A nanobody against a cold shock protein

Our target is a cold shock protein, one of a family of small proteins that bind single-stranded nucleic acids. The site lies mostly on its beta strands, an aromatic surface bordered by charged residues.

Here is the target sequence: MNTGIVKWFNDEKGFGFITNDSDNKDVFVYFANININGYKTLEQGQKVTYELNKTIKGLEAFNVTITNK

And here is the starting binder, a nanobody of 124 residues: DVQLVESGGGLVQPGGSLRLSCAASGFTFSDYTMGWFRQAPGKEREFIGAISGGESTTYYAVSEKGRFTISRDNSKNTLYLQMNSLRPEDTAVYYCAASSLNYLSDDDDFYDYWGQGTLVTVSS

Backbone model:
């Protein structure tokens, strides 16, 4: 289980980046991988948990959940 | 000031090869992800590929797989694009781009800095 803080998220394009708490690396997040009912978006500074996937493009987050429910 | 300056463009015959260079200054080159894009007249800008700063890992657009090779020389602050088996449809202005994000993105918005471009014309 990984934790991080949303660095930024572009609502129009549906993607953004999370800064991982442990190593400060940038992790790509696509809106479809956000666990929110309704409109899937994130805001700068939100705390999240996620599963990490390393791809040829870089680090990607899935099952992204906002931890301040 | 950040500058990216492409060079090496020109007229080349179909089937030929060309190597483009992108000279970078004003930032720590080895920390940045670098990308190559191109734009033919009247068309949208098209991603060619990207290379990471540290590990020199490359990612290519599916359409460019096998003909183009991206490399970098961090000691010279220079990005390269080797283009082989060139075709008339490769005629375009070629751009290098730089991003501080550690992700090999095909989206223009990931890249903070852009060069002015170098023209490649593939014609008989």
């Amino acid at each position: 289980m990984n934790t991080g803080i949303v660095k930024w998220f572009n609502d129009e394009k549906g993607f953004g980046f999370i800064t991982n708490d442990s190593d400060n690396k940038d992790v790509f997040v696509y809106f479809a991988n956000i666990n929110i009912n309704g409109y899937k978006t994130l805001e700068q500074g939100q705390k999240v948990t996620y599963e990490l996937n390393k791809t040829i493009k870089g680090l990607e987050a899935f099952n992204v959940t906002i931890t301040n429910k | 000031d950040v500058q990216l300056v492409e060079s090496g463009g020109g007229l080349v015959q179909p089937g030929g090869s060309l190597r483009l260079s992108c000279a970078a200054s004003g930032f720590t080159f080895s920390d940045y992800t670098m990308g190559w894009f191109r734009q033919a007249p009247g068309k949208e800008r098209e991603f060619i590929g990207a290379i990471s700063g540290g590990e020199s890992t490359t990612y290519y657009a599916v359409s460019e797989k096998g003909r183009f090779t991206i490399s970098r020389d961090n000691s010279k602050n220079t990005l390269y694009l080797q283009m082989n088996s060139l075709r008339p449809e490769d005629t375009a202005v070629y751009y290098c781009a730089a991003s501080s994000l550690n992700y090999l993105s095909d989206d223009d918005d990931f890249y903070d800095y852009w060069g002015q471009g170098t023209l490649v014309t593939v014609s008989s």

Residues are numbered sequentially along each chain, not by an antibody scheme. Every structure and binding outcome here is a computed prediction, with no experiment behind it.

The target's strands contribute K7, W8, N10, F15, F17, D26, F28, G58, L59 and E60 to the site, and its loops add K13, I56 and K57. The binder initially meets it with Y59 in CDR2 and with L101, Y103, L104, D107, D109 and F110 in CDR3. Each trial mutates the best design so far, which we call the baseline.

We begin with T57I/D107P, and the predicted outcome is a loss of binding. In the baseline, binder T57 in CDR2 just grazes target I56, while D107 forms a salt bridge with target K13 and rests against F15. The variant cannot be placed reliably. Proline removes a charge and restricts the backbone, but either mutation could be responsible.

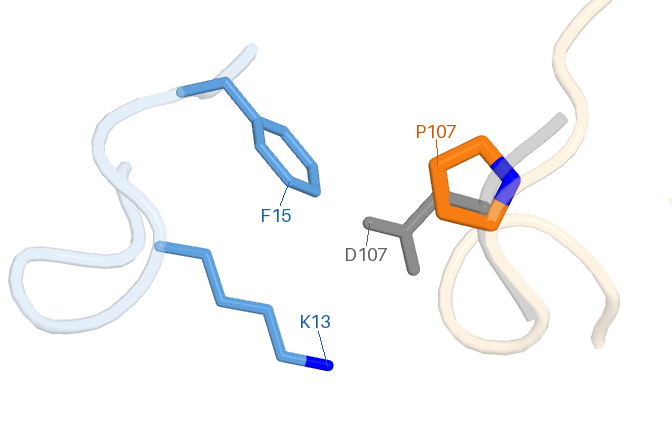
D107P beside target K13 and F15, with the old side chain gray, the new one orange and target residues blue. In every panel, a dashed line is a polar contact in that particular model; the text goes by what most predictions agree on, which may be fewer bonds.

In trial 2, Y103D/D109W sharply reduces predicted binding. Binder Y103 lies against target F17, F28, K57, G58 and E60, hydrogen bonding to E60, and binder D109 pairs with target K13. No dependable pose emerges for the variant. Plausibly, aspartate at 103 gives up the ring's packing and brings a repelling charge toward E60.

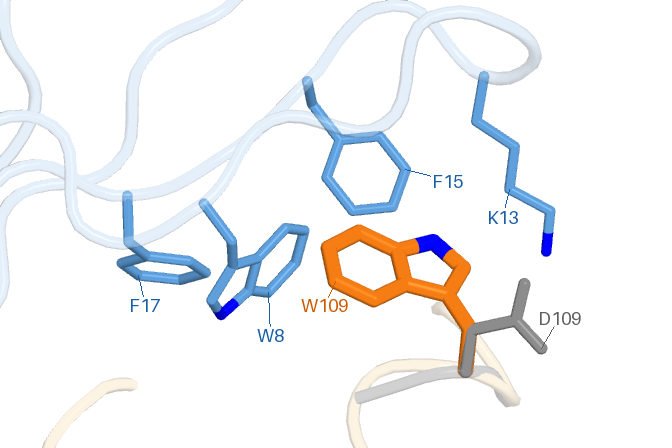
D109W laid onto the earlier pose, with target W8, K13, F15 and F17.

With D109Y, our third trial, predicted affinity rises. The aspartate reached only target K13. Tyrosine gives up that salt bridge but lies against W8, N10, K13 and F15 and hydrogen bonds to N10, while binder D107 now packs against K13 too. A ring seems to suit this aromatic patch, and D109Y joins the baseline.

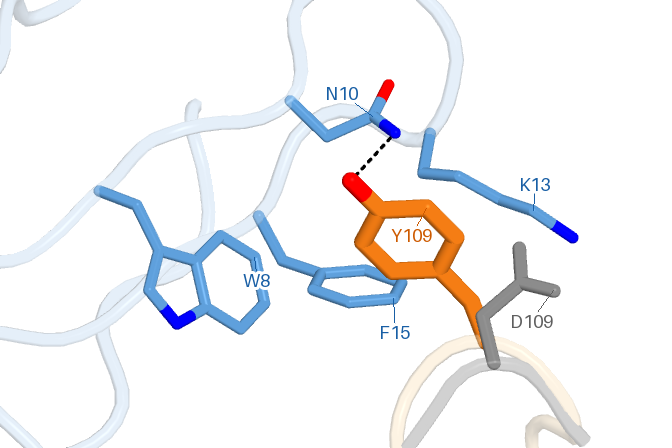
D109Y with target W8, N10, K13 and F15.

Trial 4 is Y103F/Y109E, and modelled binding deteriorates. Phenylalanine keeps most of the tyrosine's packing but loses target F17 and, lacking a hydroxyl, the bond to E60. Glutamate at 109 touches only target K13, against which binder D107 no longer packs. Both positions lose contacts, so we cannot divide the blame.

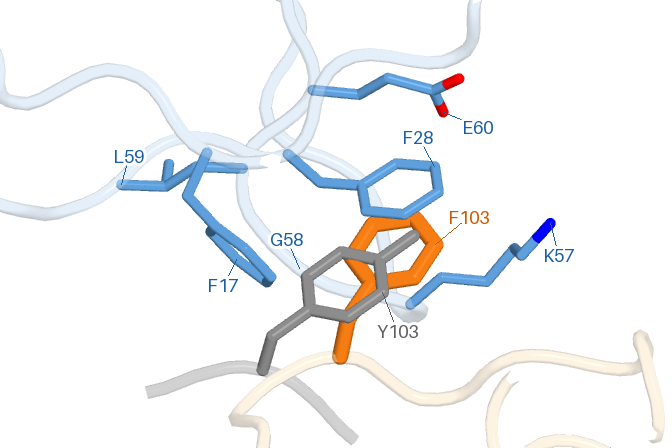
Y103F with target F17, F28, K57 and E60.

The computed outcome of Y59H/F110L, trial 5, is no real change in binding. Histidine sits against target I56 and K57 as tyrosine did. Leucine keeps target F15 and F17 and trades F28 for W8. Elsewhere, binder D106 gains a salt bridge to target K57, and D107 stops packing against K13. These shifts may offset one another, and the baseline stays.

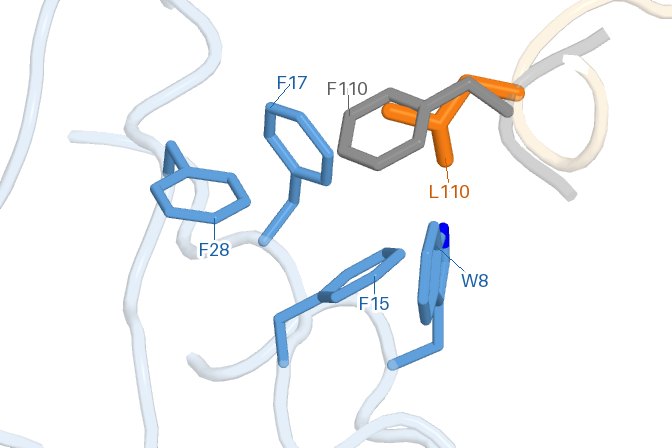
F110L with target W8, F15, F17 and F28.

In trial 6, S56G does not appreciably alter predicted binding. Neither serine nor glycine at this CDR2 position makes lasting contact with the target, and the mutation is not adopted here.

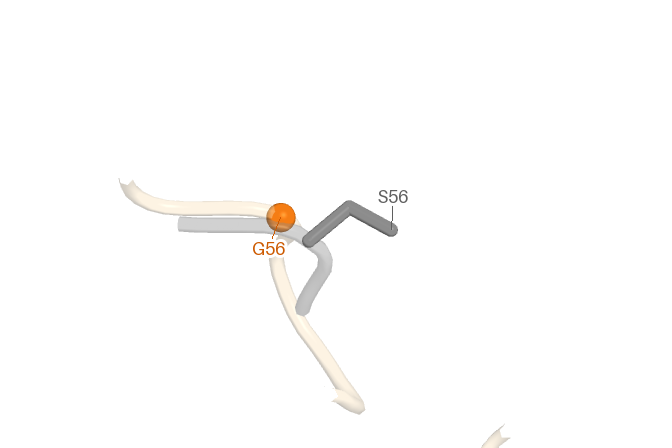
S56G, with no target residue near enough to draw.

With Y59R/D107N in trial 7, expected affinity falls steeply. Binder Y59 had rested on target I56 and K57, and D107 had paired with K13, but the variant's placement is uncertain. Adding a positive charge near one lysine while removing a negative charge near another probably makes a poor electrostatic match.

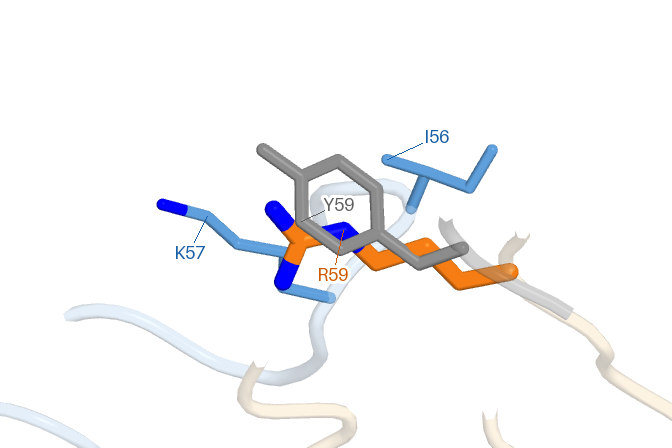
Y59R with target I56 and K57.

Trial 8 is F110W alone, and computed binding deteriorates badly. Tryptophan keeps the phenylalanine's contacts with target F15, F17 and F28 and adds W8, so the contacts do not explain the loss. Perhaps the larger ring crowds the neighbouring loop residues.

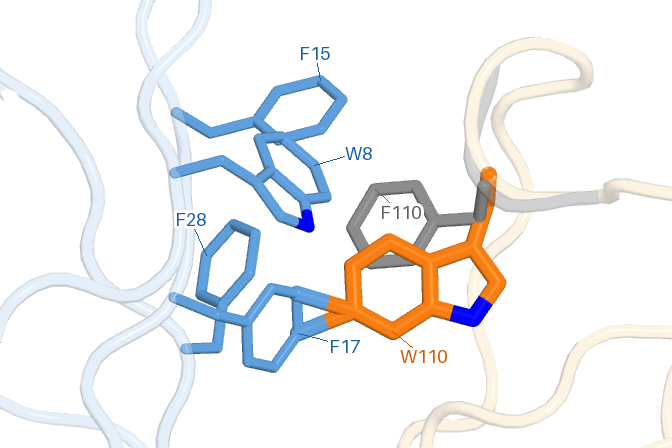
F110W with target W8, F15, F17 and F28.

The outcome of D107Y in trial 9 is a predicted loss of binding. Tyrosine still touches target F15 but loses both the packing and the salt bridge with K13, and binder Y109 loses touch with target W8. This single mutation suggests that position 107 is better served by a small acid than by a ring.

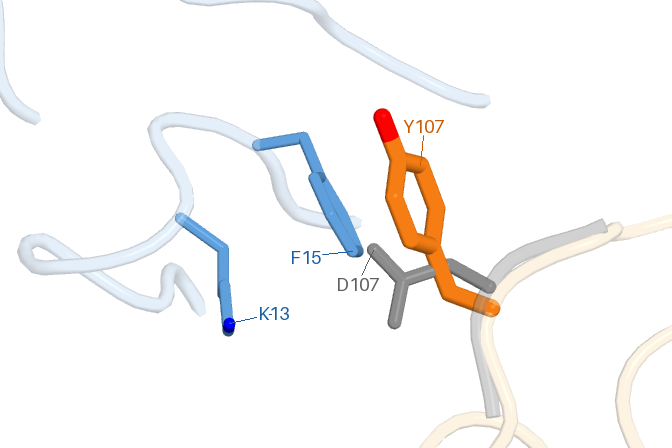
D107Y with target K13 and F15.

In trial 10, Y103P greatly reduces modelled binding, leaving no trustworthy pose. Proline is too short to replace a ring stretching from target F17 and F28 to E60, and it may also bend CDR3 out of shape.

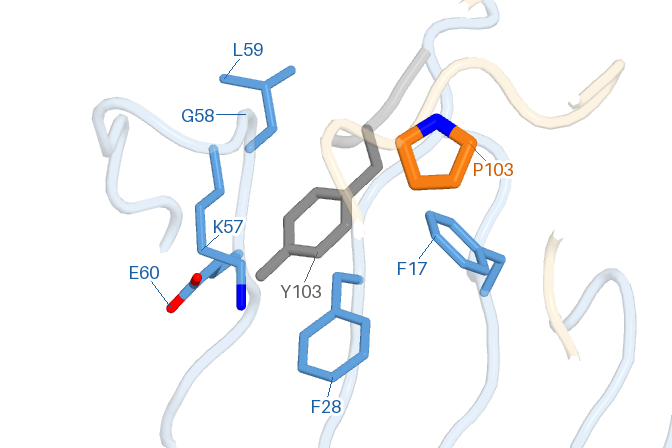
Y103P laid onto the earlier pose, with target F17, F28, K57 and E60.

With S100I/F110G in trial 11, predicted affinity rises. Binder position 100, in CDR3, only brushes target D26 before and after. Glycine at 110 gives up target F15, F17 and F28, yet salt bridges appear from binder D106 to target K57 and from binder D108 to target K13. Less bulk at 110 may let the loop settle differently, which would fit the leucine and tryptophan results, though I100 could also contribute. Both mutations enter the baseline.

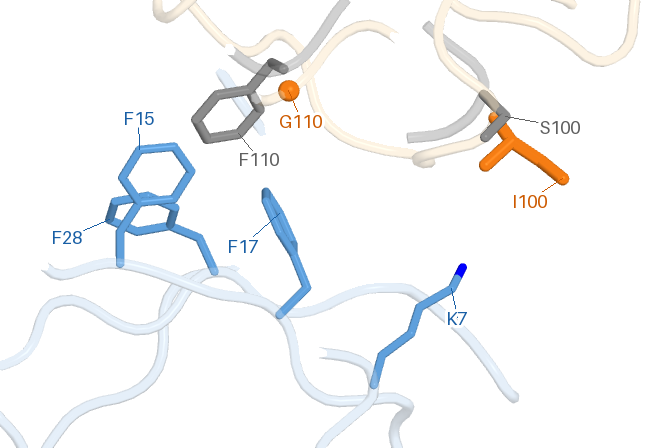
S100I/F110G with target K7, F15, F17 and F28.

Trial 12 brings Y103M/Y109N, and predicted binding drops far below the baseline. Binder Y103 had covered target F17 and F28, and Y109 had covered W8, N10, K13 and F15. With no reliable pose to inspect, we can only infer that removing both rings leaves too little to hold the aromatic surface.

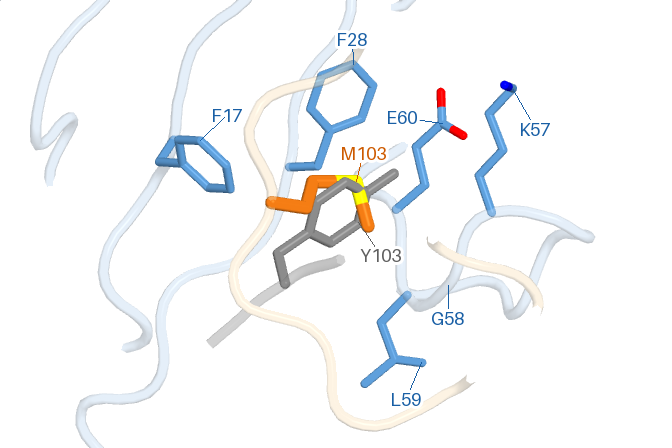
Y103M with target F17, F28, K57 and E60.

The modelled outcome of Y103F/L104G, trial 13, is a large loss of binding. In the baseline, binder L104 leans on target K57, and their backbones share a hydrogen bond. The variant has no convincing placement. Glycine could still make that bond in principle, but it removes the side chain and may loosen the loop, just as F103 forfeits the hydroxyl for target E60.

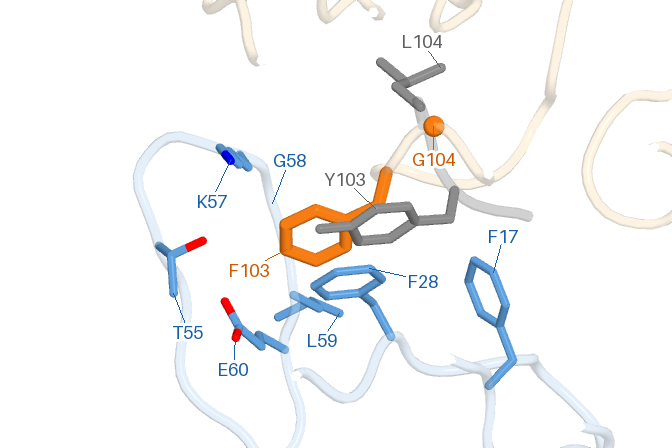
Y103F/L104G with target F17, F28, K57 and E60.

In trial 14, L101M/Y103M strongly reduces expected binding. Binder L101 had touched target K7, F17 and D26, sharing F17 with Y103. The new contacts cannot be assigned with confidence. Methionine is hydrophobic too, so the loss hints that shape or the tyrosine's hydrogen bond also matters.

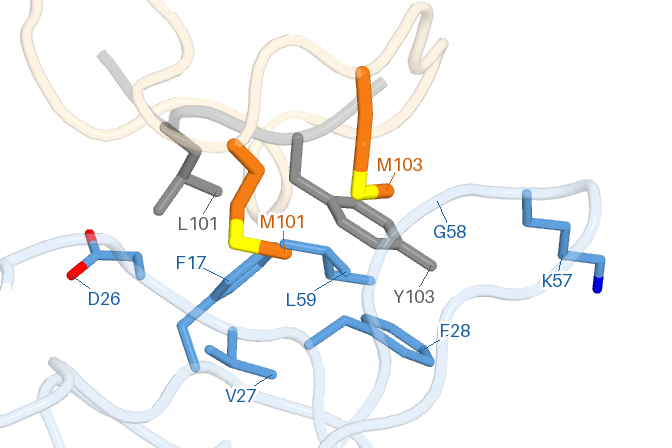
L101M/Y103M with target F17, D26, F28 and K57.

With L104A/Y109D in trial 15, computed affinity falls a long way, and the pose is unresolved. Alanine shortens the side chain that met target K57, while aspartate removes the ring from target W8 and F15. Undoing the earlier gain at 109 probably contributes, but alanine's own cost is not isolated.

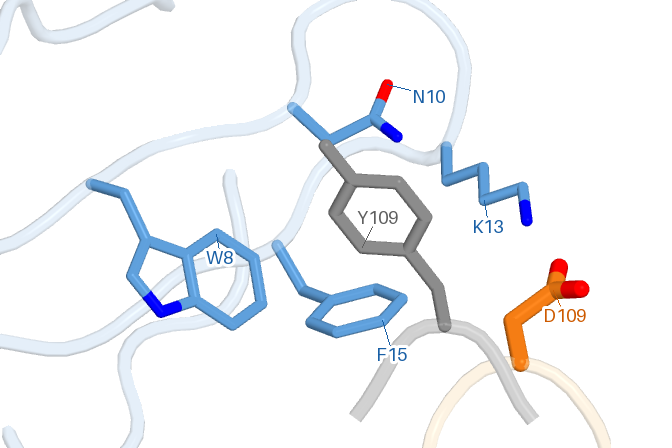
Y109D with target W8, N10, K13 and F15.

Trial 16 is S56G/L101I, and predicted binding improves over the baseline. Binder position 56 still has no persistent contact. Isoleucine at 101 keeps target F17 and D26 and exchanges K7 for W8, although binder N102 loses a backbone hydrogen bond to D26. Since S56G alone was neutral on an earlier baseline, L101I is the likelier cause, perhaps because its branching fits the aromatic surface better. We keep both.

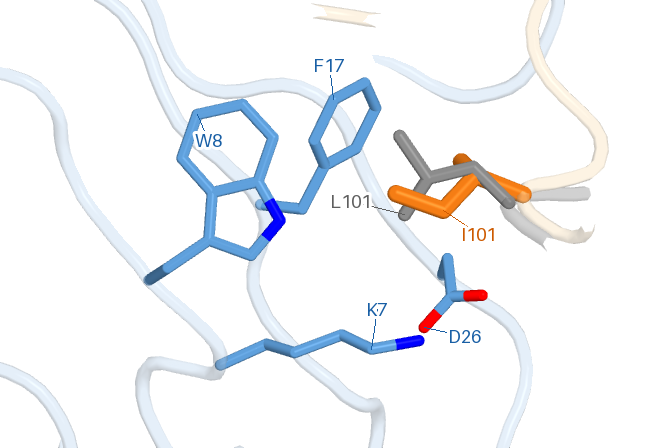
L101I with target K7, W8, F17 and D26.

The predicted outcome of D107P/Y109D, trial 17, is a heavy loss of binding. The mutations remove binder D107's salt bridge to target K13 and the ring that lay across target W8, N10, K13 and F15. No reliable pose remains, and the result agrees with the earlier losses involving these positions.

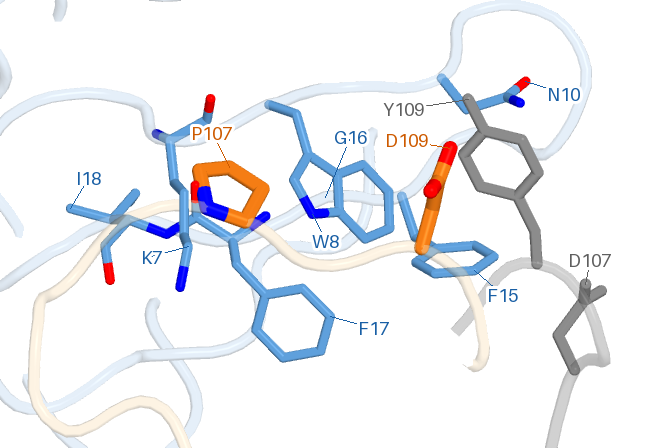
D107P/Y109D laid onto the earlier pose, with target W8, N10, F15 and F17.

The best design overall is therefore that of trial 16, carrying S56G/S100I/L101I/D109Y/F110G. It is predicted to bind far better than the starting nanobody, with moderate confidence in the modelled interface.

Here is its sequence: DVQLVESGGGLVQPGGSLRLSCAASGFTFSDYTMGWFRQAPGKEREFIGAISGGEGTTYYAVSEKGRFTISRDNSKNTLYLQMNSLRPEDTAVYYCAASIINYLSDDDYGYDYWGQGTLVTVSS

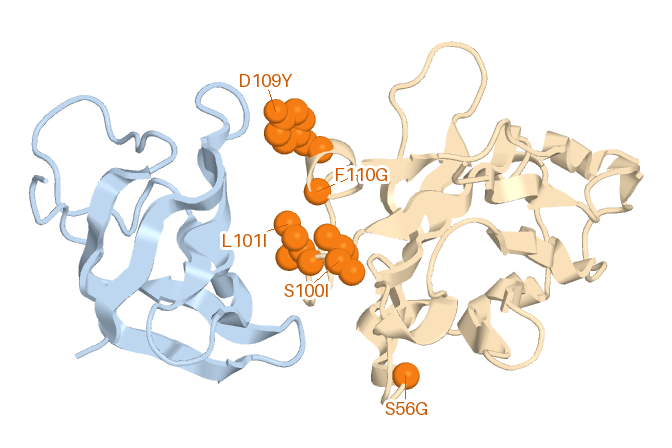
The whole final complex, with the target pale blue, the binder pale orange and side chains that differ from the start as orange spheres.

So what does this target want? The predictions favor a CDR3 that covers the aromatic surface and offers acids to the flanking lysines. On the binder, that means tyrosine at 103, spanning target F17 and F28 and bonding to E60, tyrosine at 109 against target W8 and F15, and a branched hydrophobe, apparently best as isoleucine, at 101. Binder D107 and D108 pair with target K13. Target K57 is met by the binder's D106, Y59 and L104, the last through both side chain and backbone.

The predictions disfavor replacing either of those CDR3 tyrosines, removing the acid at 107 or enlarging position 110, where glycine does well alongside I100. Variants with proline in this loop, a shorter residue at 104 or arginine at 59 also fare poorly, though mostly in combination with other mutations. Aromatic bulk is favored at 103 and 109, but adding it at 107 or 110 weakens predicted binding.